The target was a DUF2783 domain-containing protein: MADNHPLSDEEVYDLIHQALASLLNKTVRTKHAQDVLSMAIRDLSIIQTAFLTLSEGVKLPQGDPEQSPRPE

The starting design was an 82-residue minibinder: NLIAELRKLVSKEDVEIMKELYQEFVEVGRPIRERAKYFSGKRQRMILSILERRRERMRRKISEAEALLALLEAAEAEEAAA

A model of the two together, with the target as the first chain:
Amino acid sequence: MADNHPLSDEEVYDLIHQALASLLNKTVRTKHAQDVLSMAIRDLSIIQTAFLTLSEGVKLPQGDPEQSPRPE
Amino acid sequence: NLIAELRKLVSKEDVEIMKELYQEFVEVGRPIRERAKYFSGKRQRMILSILERRRERMRRKISEAEALLALLEAAEAEEAAA
Repeated sequence: MADNHPLSDEEVYDLIHQALASLLNKTVRTKHAQDVLSMAIRDLSIIQTAFLTLSEGVKLPQGDPEQSPRPE
Repeated sequence: NLIAELRKLVSKEDVEIMKELYQEFVEVGRPIRERAKYFSGKRQRMILSILERRRERMRRKISEAEALLALLEAAEAEEAAA
């Protein structure tokens, strides 16, 4: 049962990754099909990167000093 | 040969693949659009703009391919009947 809630940034990233894998497995021989395939791959790749950037609000963090405490 | 030139541009098999690619793009675009609603206005508009402009270009490419395919199939039918 779906509640029409949006996926998380990571879930959207994974969905785009799976879509890209599907596109890369397609075999096309004609010019118009090549153009459509190239458009889809490029656009999804750009959007995928933006989801990583948007989820963090900045570029990828590298050793964030504000990390969560570990209750171990 | 006109038929040979048209076959380089389109084929029936490839048009079906183009529609499948378009469908996949549209389908993955839905959760992208839904999640983007929670982003800042500028980032939201950037993502939505990319999705809409590329969806439109893909749709346009498919329409062009369908028109060329119809011409190709008509030319092939005429040559076979001759």

The site was a largely helical face of the target, with a hydrophobic stretch that included Leu15, Ala19, Leu23, Val36, Leu44, Ile47 and Phe51. Around it lay the target's Asp9, Asp35, Asp43 and a loop running from Lys26 toward His32. The binder covered this face mainly with its second and third helices. All structures and binding effects here, however plausible, were computed rather than measured. Each candidate was made from the working design, the best one up to that point, and compared with it.

The variant carrying Leu21→Phe and Ile50→Val was predicted to associate less readily than the starting design. Phe21, in helix 2, kept the leucine's contacts with target Leu23, Lys26, Val36 and Leu37, while the shorter Val50, in helix 3, lost target Asp43. Binder Phe25 also lost contacts, possibly through crowding by the new ring, but neither mutation was tested alone.

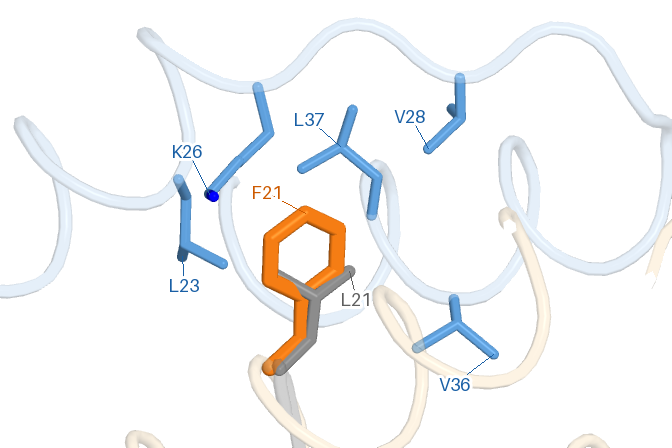
Leu21→Phe beside target Leu23, Val36 and Leu37, with the old side chain gray, the new one orange and target residues blue. Each close-up shows one of several predicted models, with close polar atoms joined by dashes; the text counts only contacts that most of the models share.

The binder was changed by Asp14→Met, and a large impairment of predicted binding followed. Asp14, early in helix 2, had hydrogen-bonded to target Thr30 and to the backbone of Arg29 and Thr30. Methionine still lay against target Thr30 and Ala33 but made none of those bonds, and helix 1 lost its backbone bonds to the target too. The carboxylate probably anchored this end of the interface.

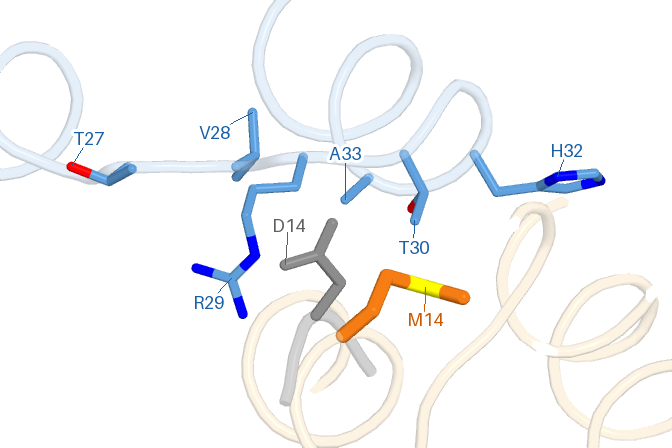
Asp14→Met beside target Val28, Arg29, Thr30 and Ala33.

Phe25→Leu yielded a binder expected to grip the target about as firmly as the working design. In the middle of helix 2, leucine retained target Ala40 and Leu44 and gave up Asp43, suggesting that a smaller hydrophobic side chain could do the ring's job. A tie was not enough to carry a mutation forward.

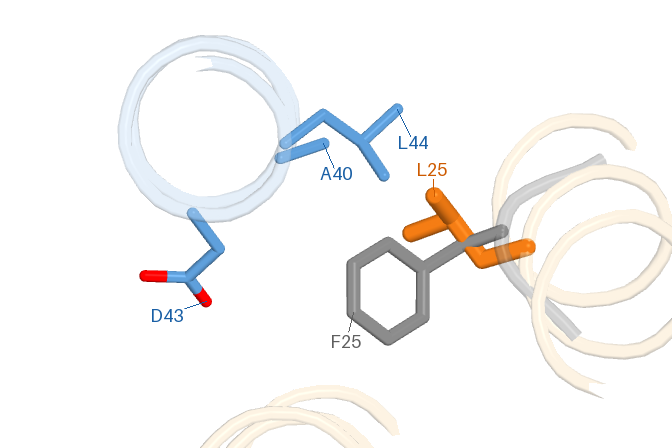
Phe25→Leu facing target Ala40, Asp43 and Leu44.

In the predictions, Leu9→Arg with Val28→Leu appeared roughly neutral. Arg9, in helix 1, lost the leucine's contact with target Lys31 and its backbone bond to target His32. In helix 2, Leu28 kept target Leu15 and Leu44 but not Ile16 or Ala19. Those contacts may have been dispensable, or offset by a new hydrogen bond from binder Glu64 to target His32.

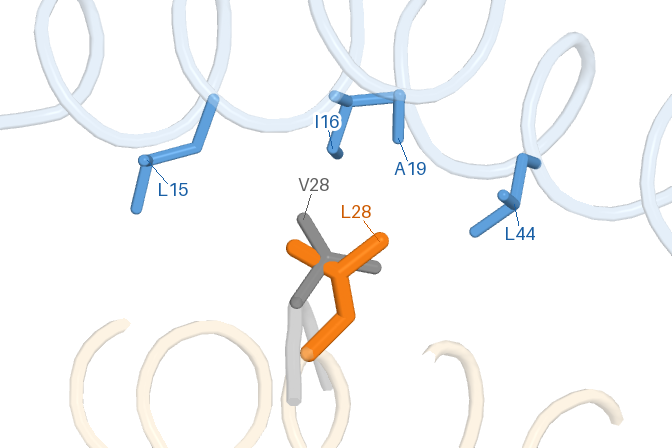
Val28→Leu among target Leu15, Ile16, Ala19 and Leu44.

Against the working design, Glu20→Leu likely tied on predicted binding. Glu20, in helix 2, had formed a salt bridge with target Lys26, whereas leucine found no lasting partner. The bridge seemed to be worth little, as is common where water competes for both charges.

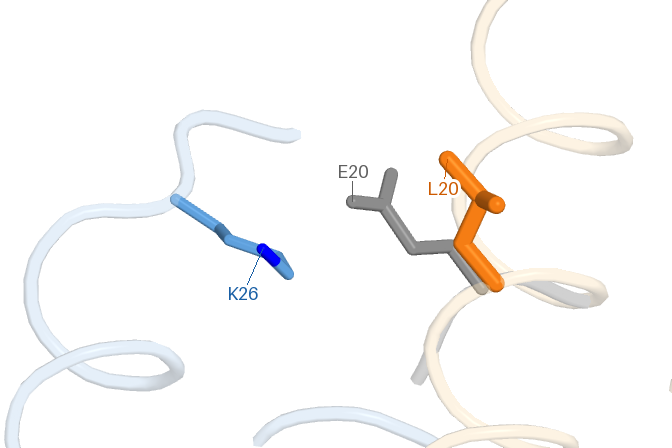
Glu20→Leu near target Lys26.

The candidate with Ser11→His and Ile32→Tyr was computed to associate far less readily, and it could not be placed reliably on the target. Ser11, in a loop, had only grazed target Thr30, while Ile32, in helix 2, had nestled among target Ile16, Ile47 and Phe51. A large ring with a hydroxyl might fit poorly there, though the two effects could not be separated.

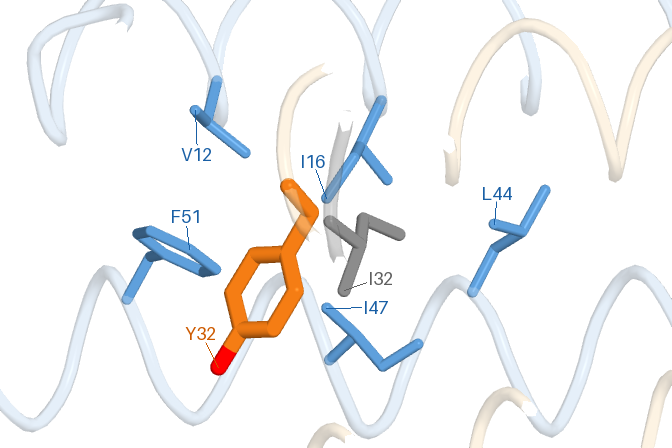
Ile32→Tyr with target Ile16, Ile47 and Phe51.

Changing the binder by Ile47→Trp impaired modelled binding. This helix 3 isoleucine had rested on target Phe51, and tryptophan met target Ile47 and Ala50 instead. Binder Phe25 and Ile50 both lost touch with target Asp43, so the bulky indole may have disturbed the fit beyond its own position.

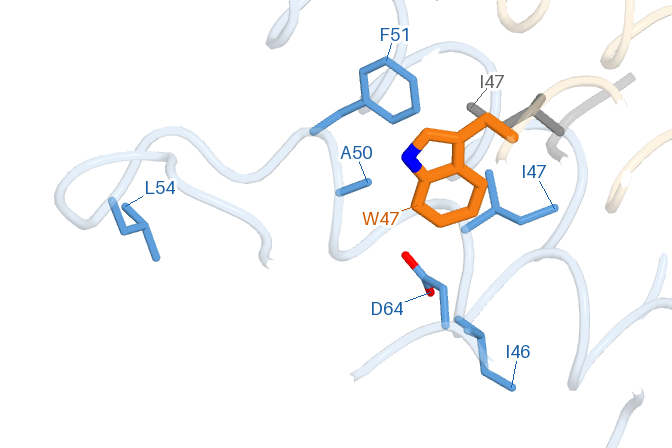
Binder Ile47→Trp opposite target Ile47, Ala50 and Phe51.

Glu34→Val with Arg54→Lys gave a binder predicted to hold the target far less firmly. Val34, in helix 2, still touched target Pro6, and Lys54, in helix 3, preserved the salt bridge to target Asp43. The distant helix 1 lost its hold on target Lys31 and His32, but the local contacts did not explain so large a drop.

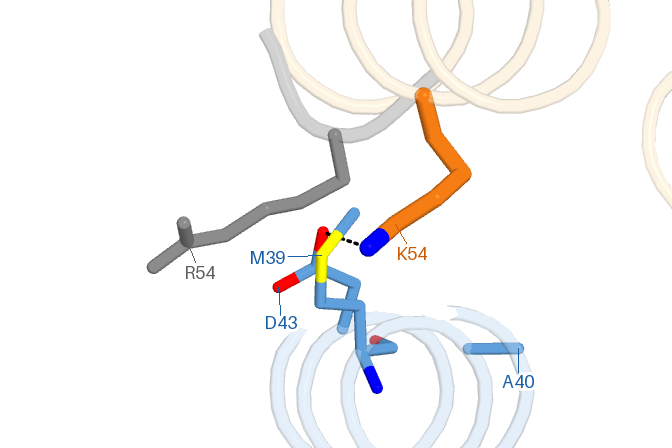
Arg54→Lys near target Met39, Ala40 and Asp43.

As modelled, Glu24→Phe with Ala65→Tyr appeared to compromise binding. Position 24, in helix 2, exchanged polar bonds with target Ser22 and Lys26 for packing against Ala19 and Leu23. Tyr65, in helix 3, kept target His32 and added a hydrogen bond to Thr30, while helix 1 lost its backbone bonds nearby. Either ring could have been too bulky.

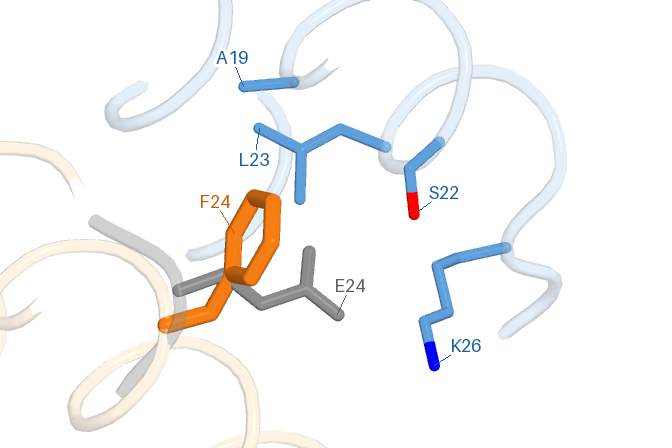
Glu24→Phe beside target Ala19, Ser22, Leu23 and Lys26.

Compared with the working design, Leu9→Gly with Val28→Asp likely lost on computed binding. Gly9 only brushed the target, and Asp28 kept target Leu15 while losing Ile16, Ala19 and Leu44. A charge on that hydrophobic patch was a plausible cause, although glycine could also have loosened helix 1.

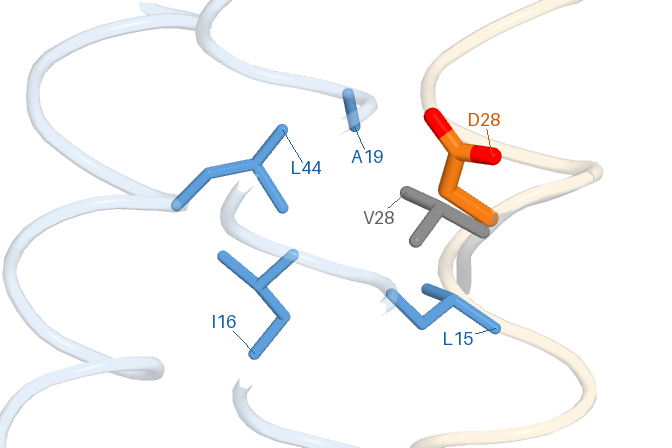
Val28→Asp among target Leu15, Ile16, Ala19 and Leu44.

The variant combining Asp14→Thr and Val28→Trp was expected to associate far less readily, and no dependable bound arrangement emerged. Threonine probably could not reproduce the aspartate's bonds to the target loop, and tryptophan may have overfilled the valine's place by target Ile16 and Ala19. The working design was still the starting sequence.

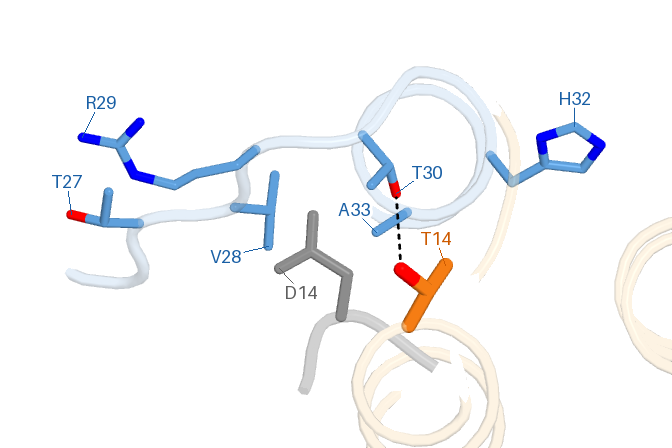
Asp14→Thr with target Val28, Arg29, Thr30 and Ala33.

The binder was altered by Lys61→Gly, and predicted binding was enhanced. Lys61, in helix 3, had lain against target Asp35, Val36 and Met39 and formed a salt bridge with Asp35; glycine kept none of this. Binder Arg54 gained target Met39 and Ala40, and binder Ile17 gained target Lys26. The helices may have settled differently, but the contacts gave no clear explanation. This candidate became the working design.

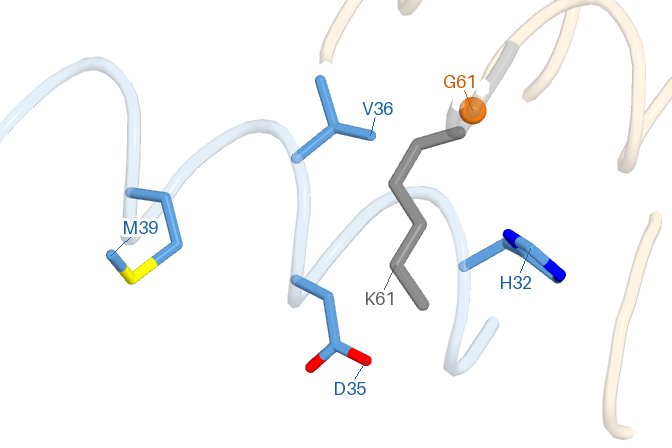
Lys61→Gly opposite target His32, Asp35, Val36 and Met39.

Tyr38→Gln produced a binder computed to grip about as firmly as the new working design. The tyrosine, late in helix 2, had leaned on target Pro6, which glutamine scarcely reached. That peripheral contact seemed expendable, though a new salt bridge from binder Arg43 to target Asp9 may have compensated. Tyr38 stayed.

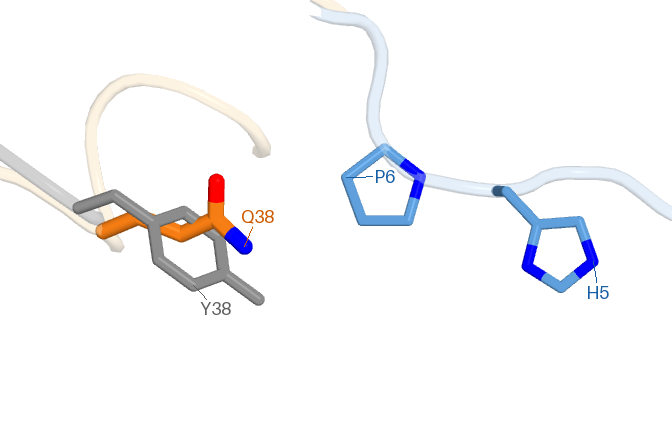
Tyr38→Gln near target His5 and Pro6.

By prediction, Ile47→Ser appeared to compromise binding severely. In the working design this isoleucine covered target Ala50 and Phe51, whereas serine reached only target Ile47, and binder Phe39 lost target Phe51 as well. Together with the tryptophan result, this suggested that covering Phe51 called for a medium-sized hydrophobic side chain.

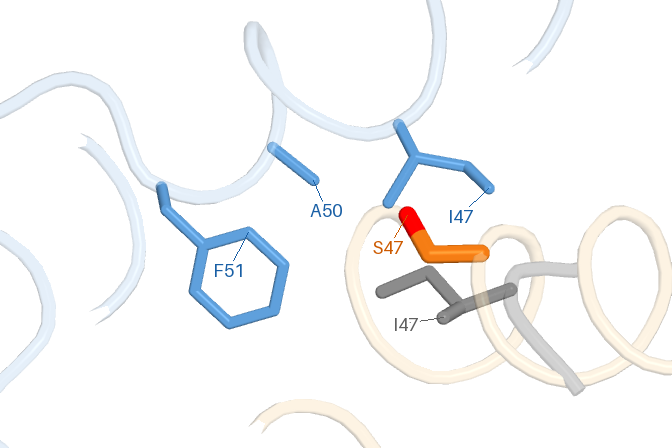
Binder Ile47→Ser opposite target Ile47, Ala50 and Phe51.

Against the working design, Glu24→Ile with Arg54→Thr likely won on predicted binding. Ile24 traded polar bonds to target Ser22 and Lys26 for nonpolar contact with Ala19 and Leu23, as phenylalanine had, but with less bulk. Thr54 replaced the salt bridge to target Asp43 with a hydrogen bond and stayed against Met39, which binder Arg57 now also touched. Either mutation could have supplied the gain, and both were carried forward.

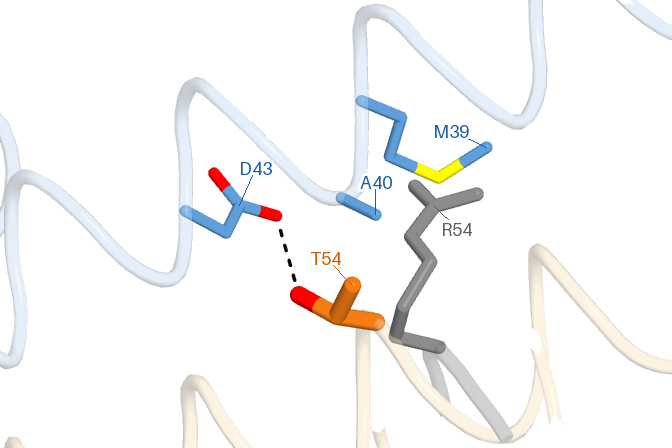
Arg54→Thr near target Met39, Ala40 and Asp43.

The Ile17→Val variant was modelled as associating about as readily as the working design. Valine kept this helix 2 position in contact with target Lys26 and Val28, so the extra carbon of isoleucine seemed to add little. Ile17 was retained.

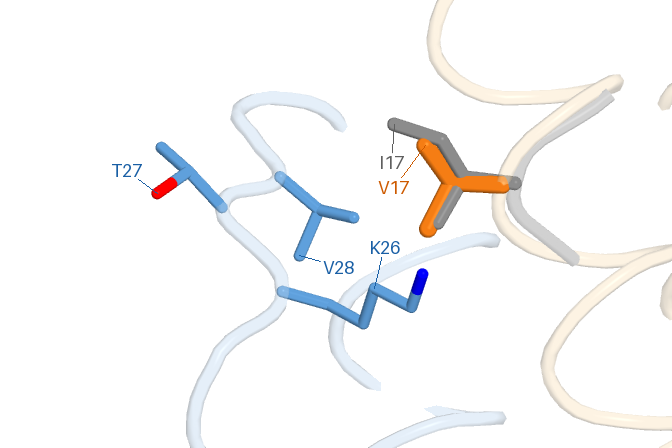
Ile17→Val beside target Lys26, Thr27 and Val28.

The binder received Lys42→Ala and Gly61→Lys, and the computed result was stronger binding. Position 42, in helix 3, had no persistent target contact in either form. The restored Lys61 regained target Val36 and the salt bridge to Asp35, and binder Glu64 formed a hydrogen bond to target His32. Since removing this lysine had helped earlier, its value may have depended on the intervening mutations, or Ala42 may have helped indirectly by favoring the helix. Both entered the working design.

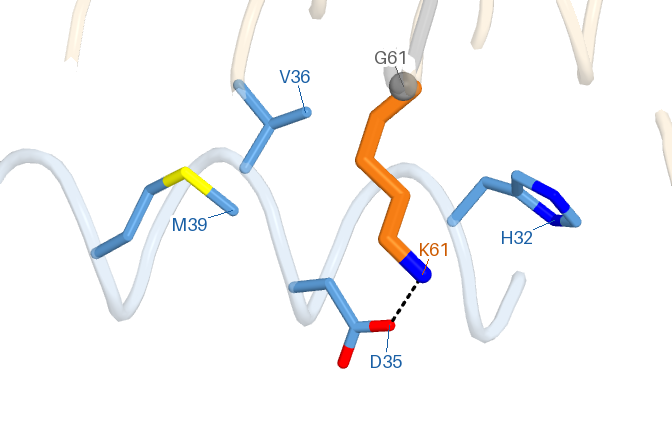
Gly61→Lys opposite target His32, Asp35, Val36 and Met39.

Arg35→Phe with Ala65→Val yielded a binder predicted to grip less firmly. Phe35, in helix 2, kept target Val12 and Phe51 but lay against Ser8 and Asp9 without the arginine's salt bridge to Asp9. Val65 still touched target His32, yet binder Lys61 lost target Asp35 and binder Glu64 lost its bond to His32. Polar losses at either end could have been responsible.

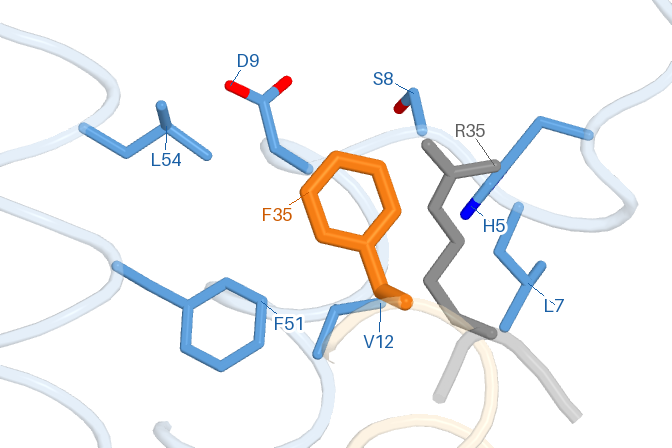
Arg35→Phe among target Ser8, Asp9, Val12 and Phe51.

In the predictions, Thr54→Ile appeared to weaken binding greatly. Isoleucine still touched target Asp43 but lost the hydrogen bond to it, along with the contact with target Met39. Both side chains are beta-branched, which pointed to the missing hydroxyl or the added bulk. Helix 1 regained its backbone bonds to the target without rescuing the candidate.

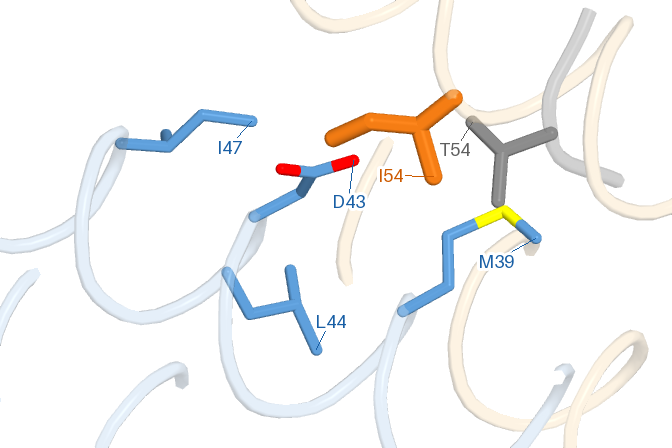
Thr54→Ile near target Met39, Asp43, Leu44 and Ile47.

The best design overall carried Glu24→Ile, Lys42→Ala and Arg54→Thr, with position 61 back at lysine, and was predicted to bind far better than the start, through a confidently modelled interface. Its sequence was: NLIAELRKLVSKEDVEIMKELYQIFVEVGRPIRERAKYFSGARQRMILSILERTRERMRRKISEAEALLALLEAAEAEEAAA

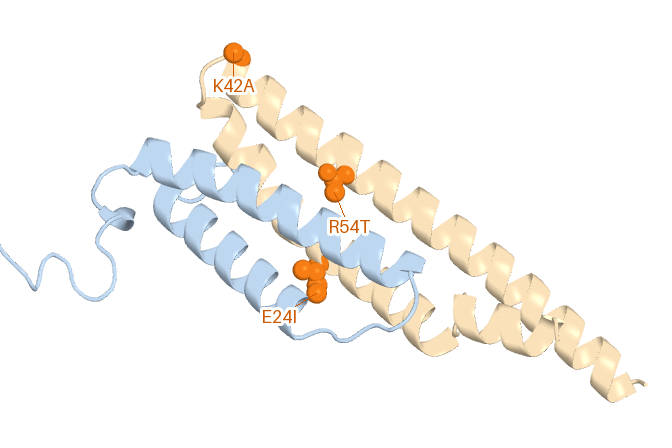
The whole final complex, with the target pale blue, the binder pale orange and the side chains that differ from the start as orange spheres.

The predictions favored a binder that laid close-fitting hydrophobic side chains along the target's helices. On the binder, Leu21, Ile24, Phe25, Val28 and Ile32 formed that strip, supported by Ile50, Leu51 and Met58. Binder Ile47 was preferred to both tryptophan and serine, although it was not a steady contact in the final complex. Binder positions 17, 20, 25 and 38 tolerated the substitutions tried, and the final interface did without helix 1.

Around the strip, the predictions favored polar partners for the target's polar groups. The clearest cases were binder Asp14 at the target's Arg29 and Thr30, and a small hydrogen-bonding residue, Thr54, at target Asp43. Support for binder Arg35 at target Asp9 came only from a paired mutation, and that for binder Lys61 at target Asp35 was mixed. The changes to avoid were hydrophobic replacements at binder positions 14 and 54, a very large or small polar residue at 47 and, less certainly, charge at 28 or bulky rings at 21, 24, 28 and 32.